# Swapping side chains on a minibinder for a DUF4259 protein

The target was a DUF4259 domain-containing protein from Pirellulaceae.

Target sequence: MGAWGYEIFDNDTACDWLDSLTVCDDLSWIETTLETSINAEDHLDVDQASEALAACEAIAHLRGRPGLHEASLDQLNRWVDRHKHLNTDHLVPLATQALARITSDDCQLKQQWQQTDQFEQWVATVEDVGRRIV

Starting binder sequence: ELSFEERLERFEETFELLLELFKIALEKRDERLVAIIARRFRIARVEFLKSVPREERAEVMKLAREFMKMMRREARRARRRERRRRRRRRQ

Predicted structure:
């Protein structure tokens, strides 16, 4: 996976995920992404976790609480503006479950960041989006 | 009406065709066609995922992700070829 930082959209996988979101007219892409992460067998891989974090940020945007580093993403902002009318309450427990998997010891993205000097910054990023989806 | 397996086969065939057209568009330096093909694949991926039974979604997302990696690999190869062409012209 191509990654250049620890923020949610600092990687190719999350950016590809956002591209796919922009052609969707409902919440199903977000729902499918979170369900896939929750139900991942054996472990949660780097790509699954990266997509789940992007989905969590999209939920935070829809709920009026965009992240500091993500608030300037024009592509996401335009999509969110078109879909503010959708009810997101059912997404909150899905996102919470996905974040539990992302922070668990069987998440490969977490394992990867644990080997770097930026692990605490990555953890703070994950915890921040978790606070913003509720 | 098509079965899930028939729809999956059609999705794989569609991706293979789009990847070949993507390679051709990159070789011809046709940036507009490159963008059209990439958007076409993203739309097809989302539409297919909407039809997938819950128990199959993880495997289909994995497959779609691998297809996107292949497209990025081809784009990187094309950029490397272009950089080599520019260096030769300066010499």
């Amino acid at each position: 996976m191509g990654a250049w930082g620890y923020e949610i959209f600092d990687n190719d996988t999350a950016c590809d995920w956002l591209d796919s979101l922009t052609v969707c007219d409902d919440l199903s892409w977000i729902e499918t992404t979170l369900e896939t992460s929750i139900n991942a067998e054996d472990h949660l891989d780097v790509d699954q976790a990266s997509e789940a974090l992007a989905a969590c940020e999209a939920i935070a945007h829809l709920r009026g609480r965009p992240g500091l580093h993500e608030a300037s993403l024009d592509q996401l902002n335009r999509w969110v503006d078109r879909h503010k009318h959708l009810n997101t309450d059912h997404l909150v427990p899905l996102a919470t479950q996905a974040l539990a998997r992302i922070t668990s010891d069987d998440c490969q993205l977490k394992q990867q960041w644990q080997q770097t000097d930026q692990f605490e910054q990555w953890v703070a990023t994950v915890e921040d989006v978790g606070r913003r989806i509720v | 009406e098509l079965s899930f397996e028939e729809r999956l086969e059609r999705f794989e065939e569609t991706f293979e065709l789009l990847l070949e057209l993507f390679k051709i568009a990159l070789e011809k330096r046709d940036e507009r066609l490159v963008a059209i093909i990439a958007r076409r694949f993203r739309i097809a991926r989302v539409e297919f995922l909407k039809s997938v039974p819950r128990e199959e979604r993880a495997e289909v997302m994995k497959l779609a992700r691998e297809f996107m990696k292949m497209m990025r690999r081809e784009a990187r190869r094309a950029r490397r070829r272009e950089r080599r062409r520019r260096r030769r012209r300066r010499q």

All the structures and binding effects described here were predicted by computer, not measured in a laboratory.

## 1. A44→E

We began on the binder's second helix, where A44 had no steady contact with the target. With glutamate there, the design was expected to be a much stronger binder, and it became the best design so far.

E44 made no steady contact either. However, the binder's R42 now rested against target S20 and V23, and its R45 formed a salt bridge with target E51. The benefit was presumably indirect, perhaps through repositioning these neighbours.

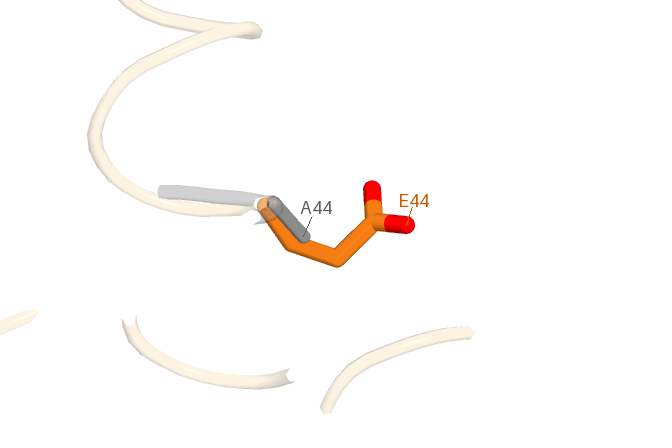
The A44→E swap, with the old side chain gray and the new one orange; target residues, blue in the other close-ups, are too distant to appear. Throughout, dashed lines are the polar contacts of just the one model drawn; some don't hold up in repeat predictions, and the text doesn't count them.

## 2. V46→F

Two positions along, the binder's V46 nestled among target S20, V23, C24 and W29. Phenylalanine came out far behind in the prediction, so valine stayed.

The ring kept only the contact with C24, and the salt bridges from binder R45 to target E51 and binder K50 to target D26 disappeared. It was probably too bulky for the space.

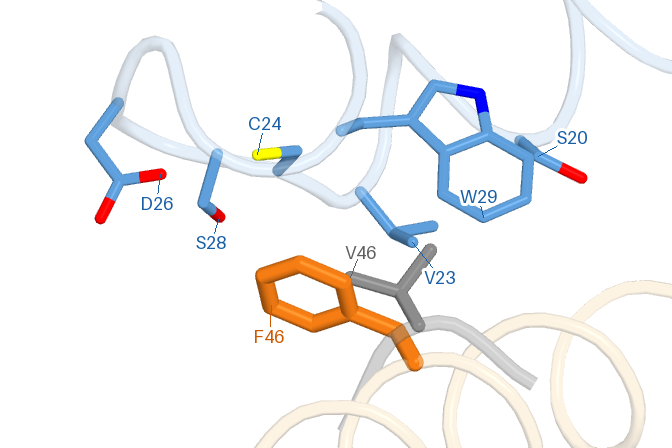
V46→F beside target S20, V23, C24 and W29.

## 3. L49→A/R65→K

Here two binder residues changed together. L49, on the second helix, lay against target W29, while R65, on the third, touched target D47 and formed a salt bridge with E51. The pair was expected to give a much weaker binder and was dropped.

A49 only grazed target W29 and T32. K65 still touched D47, but reached target T13 and paired with D16 instead of E51. Lost hydrophobic packing or the redirected charge could have been responsible; this design could not separate them.

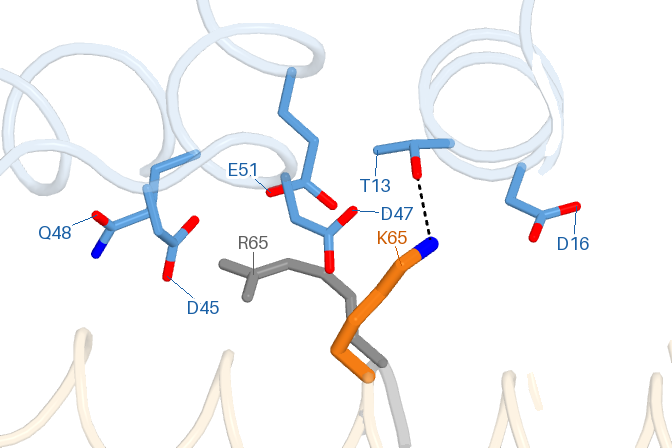
The R65→K swap with target T13, D16, D47 and E51.

## 4. V46→Y

Back at binder V46, in its niche among target S20, V23, C24 and W29, came tyrosine. The prediction put it far behind the best design so far.

Y46 touched V23 and C24 and hydrogen-bonded to the backbone of target D25, but lost S20 and W29. Like phenylalanine, it seemed to fit poorly, and the new hydrogen bond evidently did not compensate.

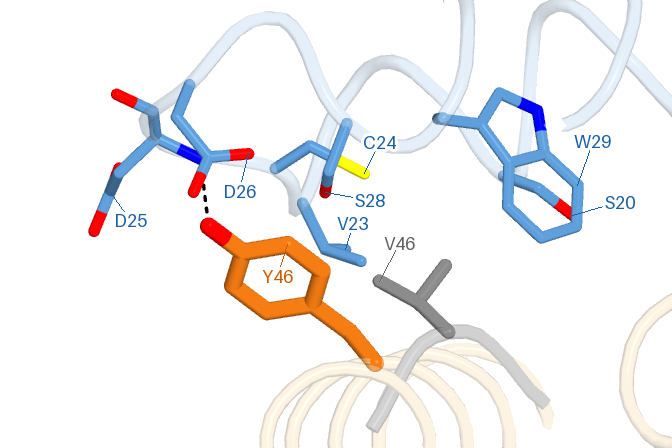
V46→Y near target S20, V23, C24, D25 and W29.

## 5. R65→K

Now lysine alone replaced binder R65, the residue that leaned on target D47 and paired with E51. This design was expected to be a far weaker binder, and arginine remained.

The model could not place the binder reliably, so there were no new contacts to read. Positive charge alone was apparently not enough: arginine's longer reach and broad, hydrogen-bonding guanidinium group may have mattered. This swap could also have accounted for the setback in design 3.

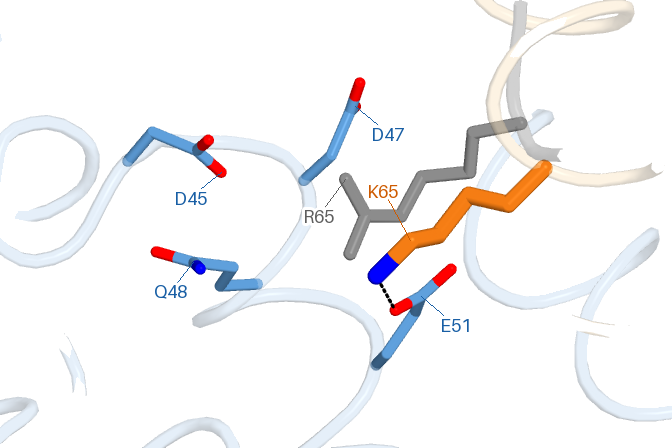
R65→K with target D45, D47, Q48 and E51.

## 6. V46→A/K69→M

This design shortened binder V46, which touched target S20, V23, C24 and W29, and removed the charge of K69, the third-helix partner of target D47. It came out far behind in the prediction, and neither swap was kept.

Again, no trustworthy bound arrangement emerged. Alanine offers less packing surface and methionine cannot form a salt bridge, but we could not assign the loss to either one.

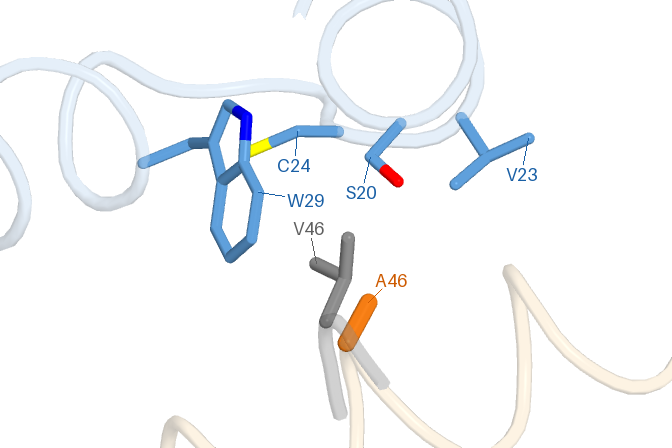
V46→A near target S20, V23, C24 and W29, with the variant overlaid on the earlier design's pose.

## 7. K50→Y

On the second helix, binder K50 formed a salt bridge with D26 in a target loop. Putting tyrosine there gave what was expected to be a much weaker binder, so lysine stayed.

Y50 hydrogen-bonded to D26 and touched target S28, while binder R45 lost its hold on target W29 and E51. A neutral hydroxyl was probably a poor substitute for a positive charge beside this acidic loop.

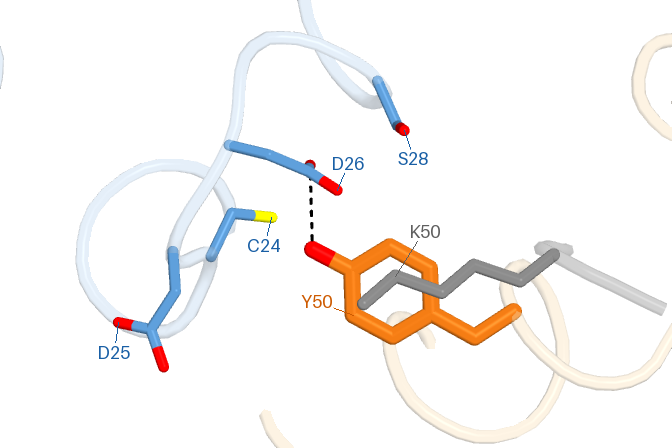
K50→Y next to target C24, D25, D26 and S28.

## 8. L49→F

Next door, binder L49, which rested on target W29, became phenylalanine. This design came out ahead in the prediction and took over as the best design so far, carrying A44→E with it.

F49 spread across target S28, W29 and T32. Binder M61 also gained W29 and T32, and K50 added a salt bridge to target D25, although binder R42, I43 and R45 each gave up some packing. Unlike position 46, this site seemed to have room for a ring, which probably covered the tryptophan's surroundings better than leucine did.

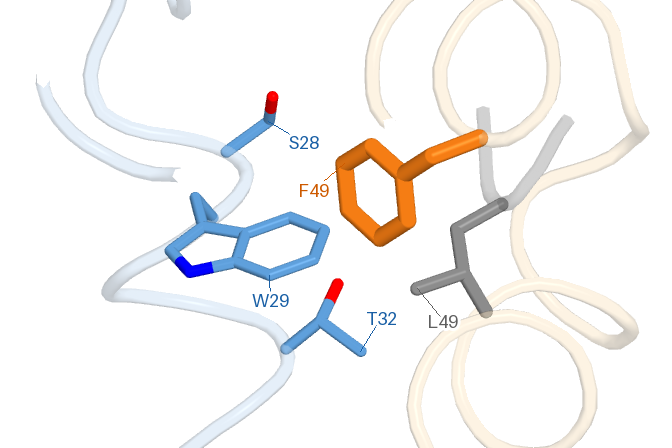
L49→F against target S28, W29 and T32.

## 9. M68→K

On the binder's third helix, M68 lay against target D16, and lysine took its place. In the prediction, the design fell far behind, and methionine was retained.

K68 did form a salt bridge with D16, but the whole binder shifted. Its R45 also paired with D16, its R42 lost target V23, and its V46 lost target S20. The added charge may have drawn the binder into a poorer arrangement.

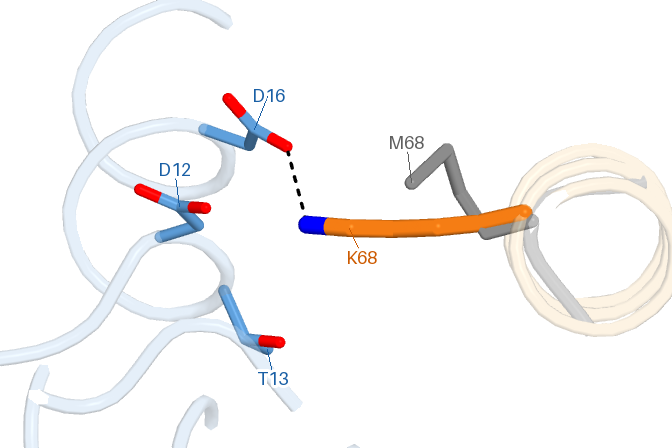
M68→K with target D12, T13 and D16, the old binder overlaid on the new pose.

## 10. R57→N

Earlier in that helix, binder R57 only brushed target S28 and T32. With asparagine there, the design was expected to be a far weaker binder and was set aside.

N57 settled against T32, so the contacts did not explain the loss. Asparagine is a poorer helix former than arginine, and it removed a positive charge near an acidic surface; either might have contributed.

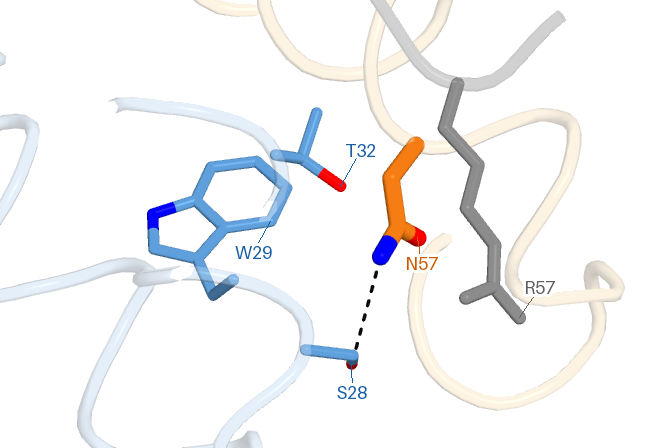
R57→N near target S28, W29 and T32.

## 11. R42→A/R45→T

Two arginines on the binder's second helix changed together: R42, which touched target D19 and V23, and R45, which hydrogen-bonded to target S20. The result was expected to be a stronger binder. Both swaps joined A44→E and L49→F in the best design so far.

A42 barely reached the target, T45 sat against target W29, and binder I43 regained target V23. Smaller side chains may have let the helix seat more comfortably, though neither swap could be credited alone.

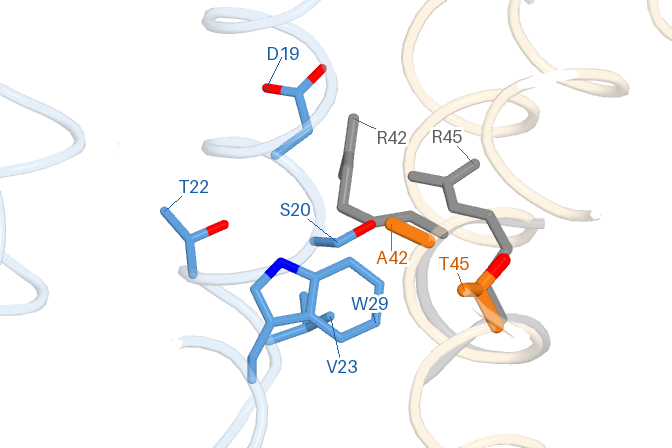
R42→A/R45→T with target D19, S20, V23 and W29.

## 12. A58→T

Binder A58, on the third helix, made only glancing contact with target T32 and T36. Threonine came out about level in the prediction and was not adopted.

T58 pressed against T36 and hydrogen-bonded to it. Such a bond may merely replace one with water, bringing little net gain.

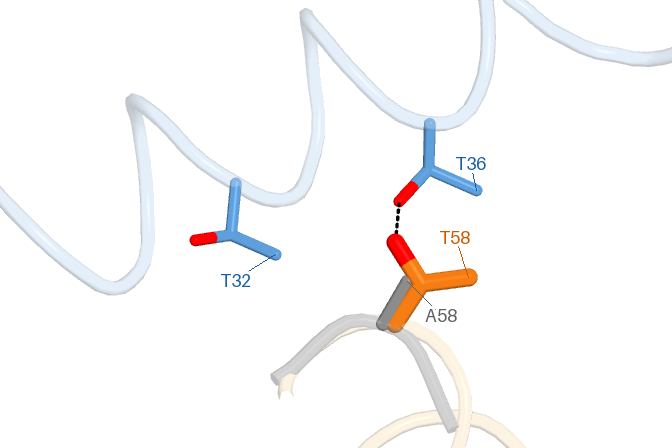
A58→T beside target T32 and T36.

## 13. R73→E

Further along, glutamate reversed the charge of binder R73, which had no steady target contact. Predicted binding was essentially unchanged, so we carried on with arginine.

E73 stayed clear of the target too, which probably explained why its charge mattered so little.

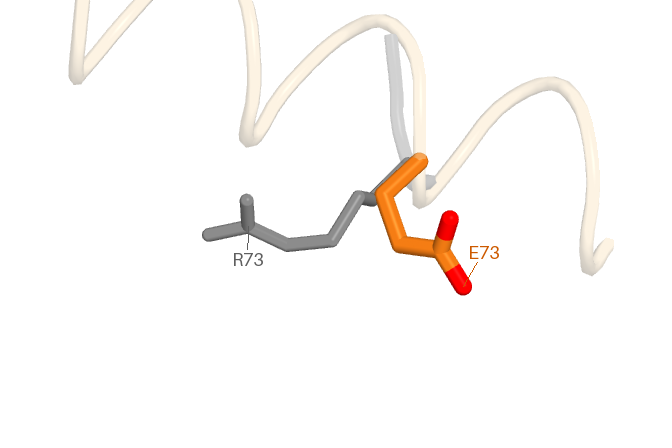
R73→E, with no target residue near enough to be drawn.

## 14. R72→F

Its neighbour, binder R72, lay against target D12 and D16 and formed salt bridges with both. The phenylalanine version came out behind in the prediction and was not kept.

F72 still touched both aspartates but could not pair with their charges. The value of this position therefore seemed to lie in electrostatics, beyond simply covering the surface.

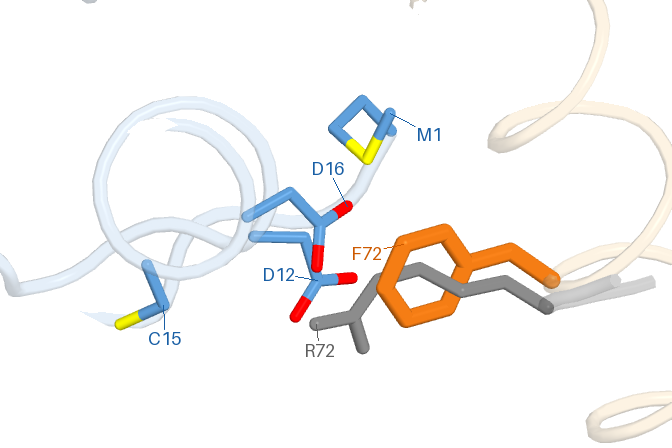
R72→F with target D12, C15 and D16.

## 15. R57→Q/R72→E

This design replaced binder R57, lightly touching target S28 and T32, along with R72, the partner of target D12 and D16. It was expected to be a much weaker binder, leaving the best design so far unchanged.

The bound arrangement was too uncertain to interpret. Glutamate would likely repel the aspartates, but losing R57 had also been costly in design 10, so either swap could have contributed.

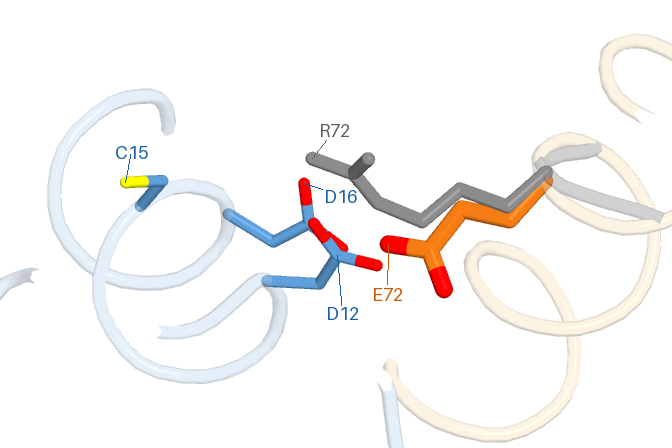
R72→E near target D12, C15 and D16, with the variant overlaid on the earlier design's pose.

## 16. V46→G

We returned to binder V46, now in contact with target S20, V23 and C24, and substituted glycine. The prediction placed this design behind, and valine stayed.

G46 scarcely reached V23, and binder I43 lost that residue too, although binder R39 gained a hydrogen bond to target T22. Glycine probably left the niche empty and may have loosened the helix. Together with the aromatic swaps, this suggested a site sized for a compact side chain.

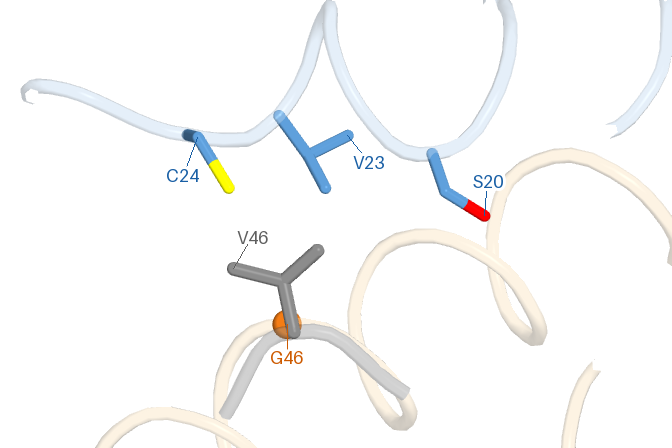
V46→G with target S20, V23 and C24.

## 17. M68→G

Glycine also went in at binder M68, which rested on target D16. The design came out roughly even in the prediction and was not carried forward.

G68 hardly touched D16, so methionine's packing apparently contributed little. That suggested lysine's trouble in design 9 came from what it added, rather than from losing methionine.

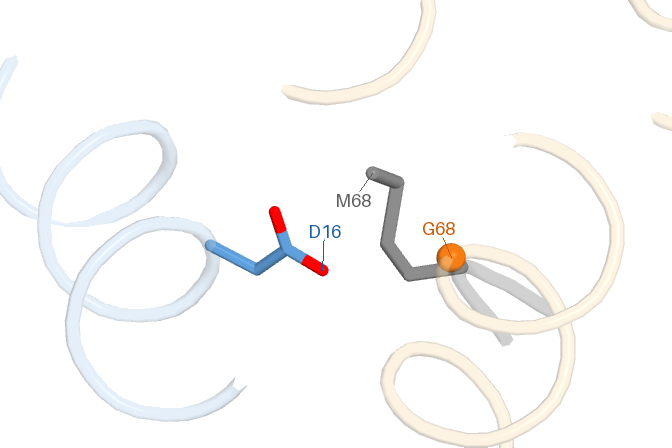
M68→G beside target D16.

## What the predictions favored

The best design overall was design 11, carrying R42→A/A44→E/R45→T/L49→F, all on the second helix. It was expected to be a far stronger binder than the start, and its interface was modelled with confidence.

Final binder sequence: ELSFEERLERFEETFELLLELFKIALEKRDERLVAIIARRFAIETVEFFKSVPREERAEVMKLAREFMKMMRREARRARRRERRRRRRRRQ

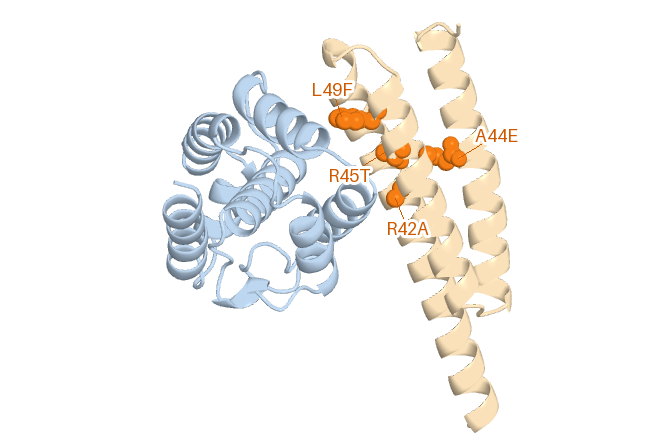
The final complex, with the target pale blue, the binder pale orange and the side chains that differ from the start as orange spheres.

Against this target, the predictions favored close packing in the middle, flanked by positive charges. The packing came from a compact binder V46 against target S20, V23 and C24, and an aromatic F49 over target S28, W29 and T32, supported by binder I43, T45 and M61. Smaller residues at 42 and 45 helped as a pair, and E44 helped without steady target contact.

Around that patch, the predictions favored binder lysine at 50 for target D25 and D26, arginine specifically at 65 for E51, and arginine at 72 for D12 and D16. Binder R54 and K69 also paired with target E35 and D47, though neither was tested alone. R57 appeared worth keeping despite its sparse contacts, while binder positions 58, 68 and 73 tolerated threonine, glycine and glutamate respectively.

The swaps to avoid, by these predictions, were rings or glycine at 46, neutral aromatics at 50 or 72, asparagine at 57, and lysine at 65 or 68. Even on this acidic target, a new salt bridge was no guarantee of stronger predicted binding.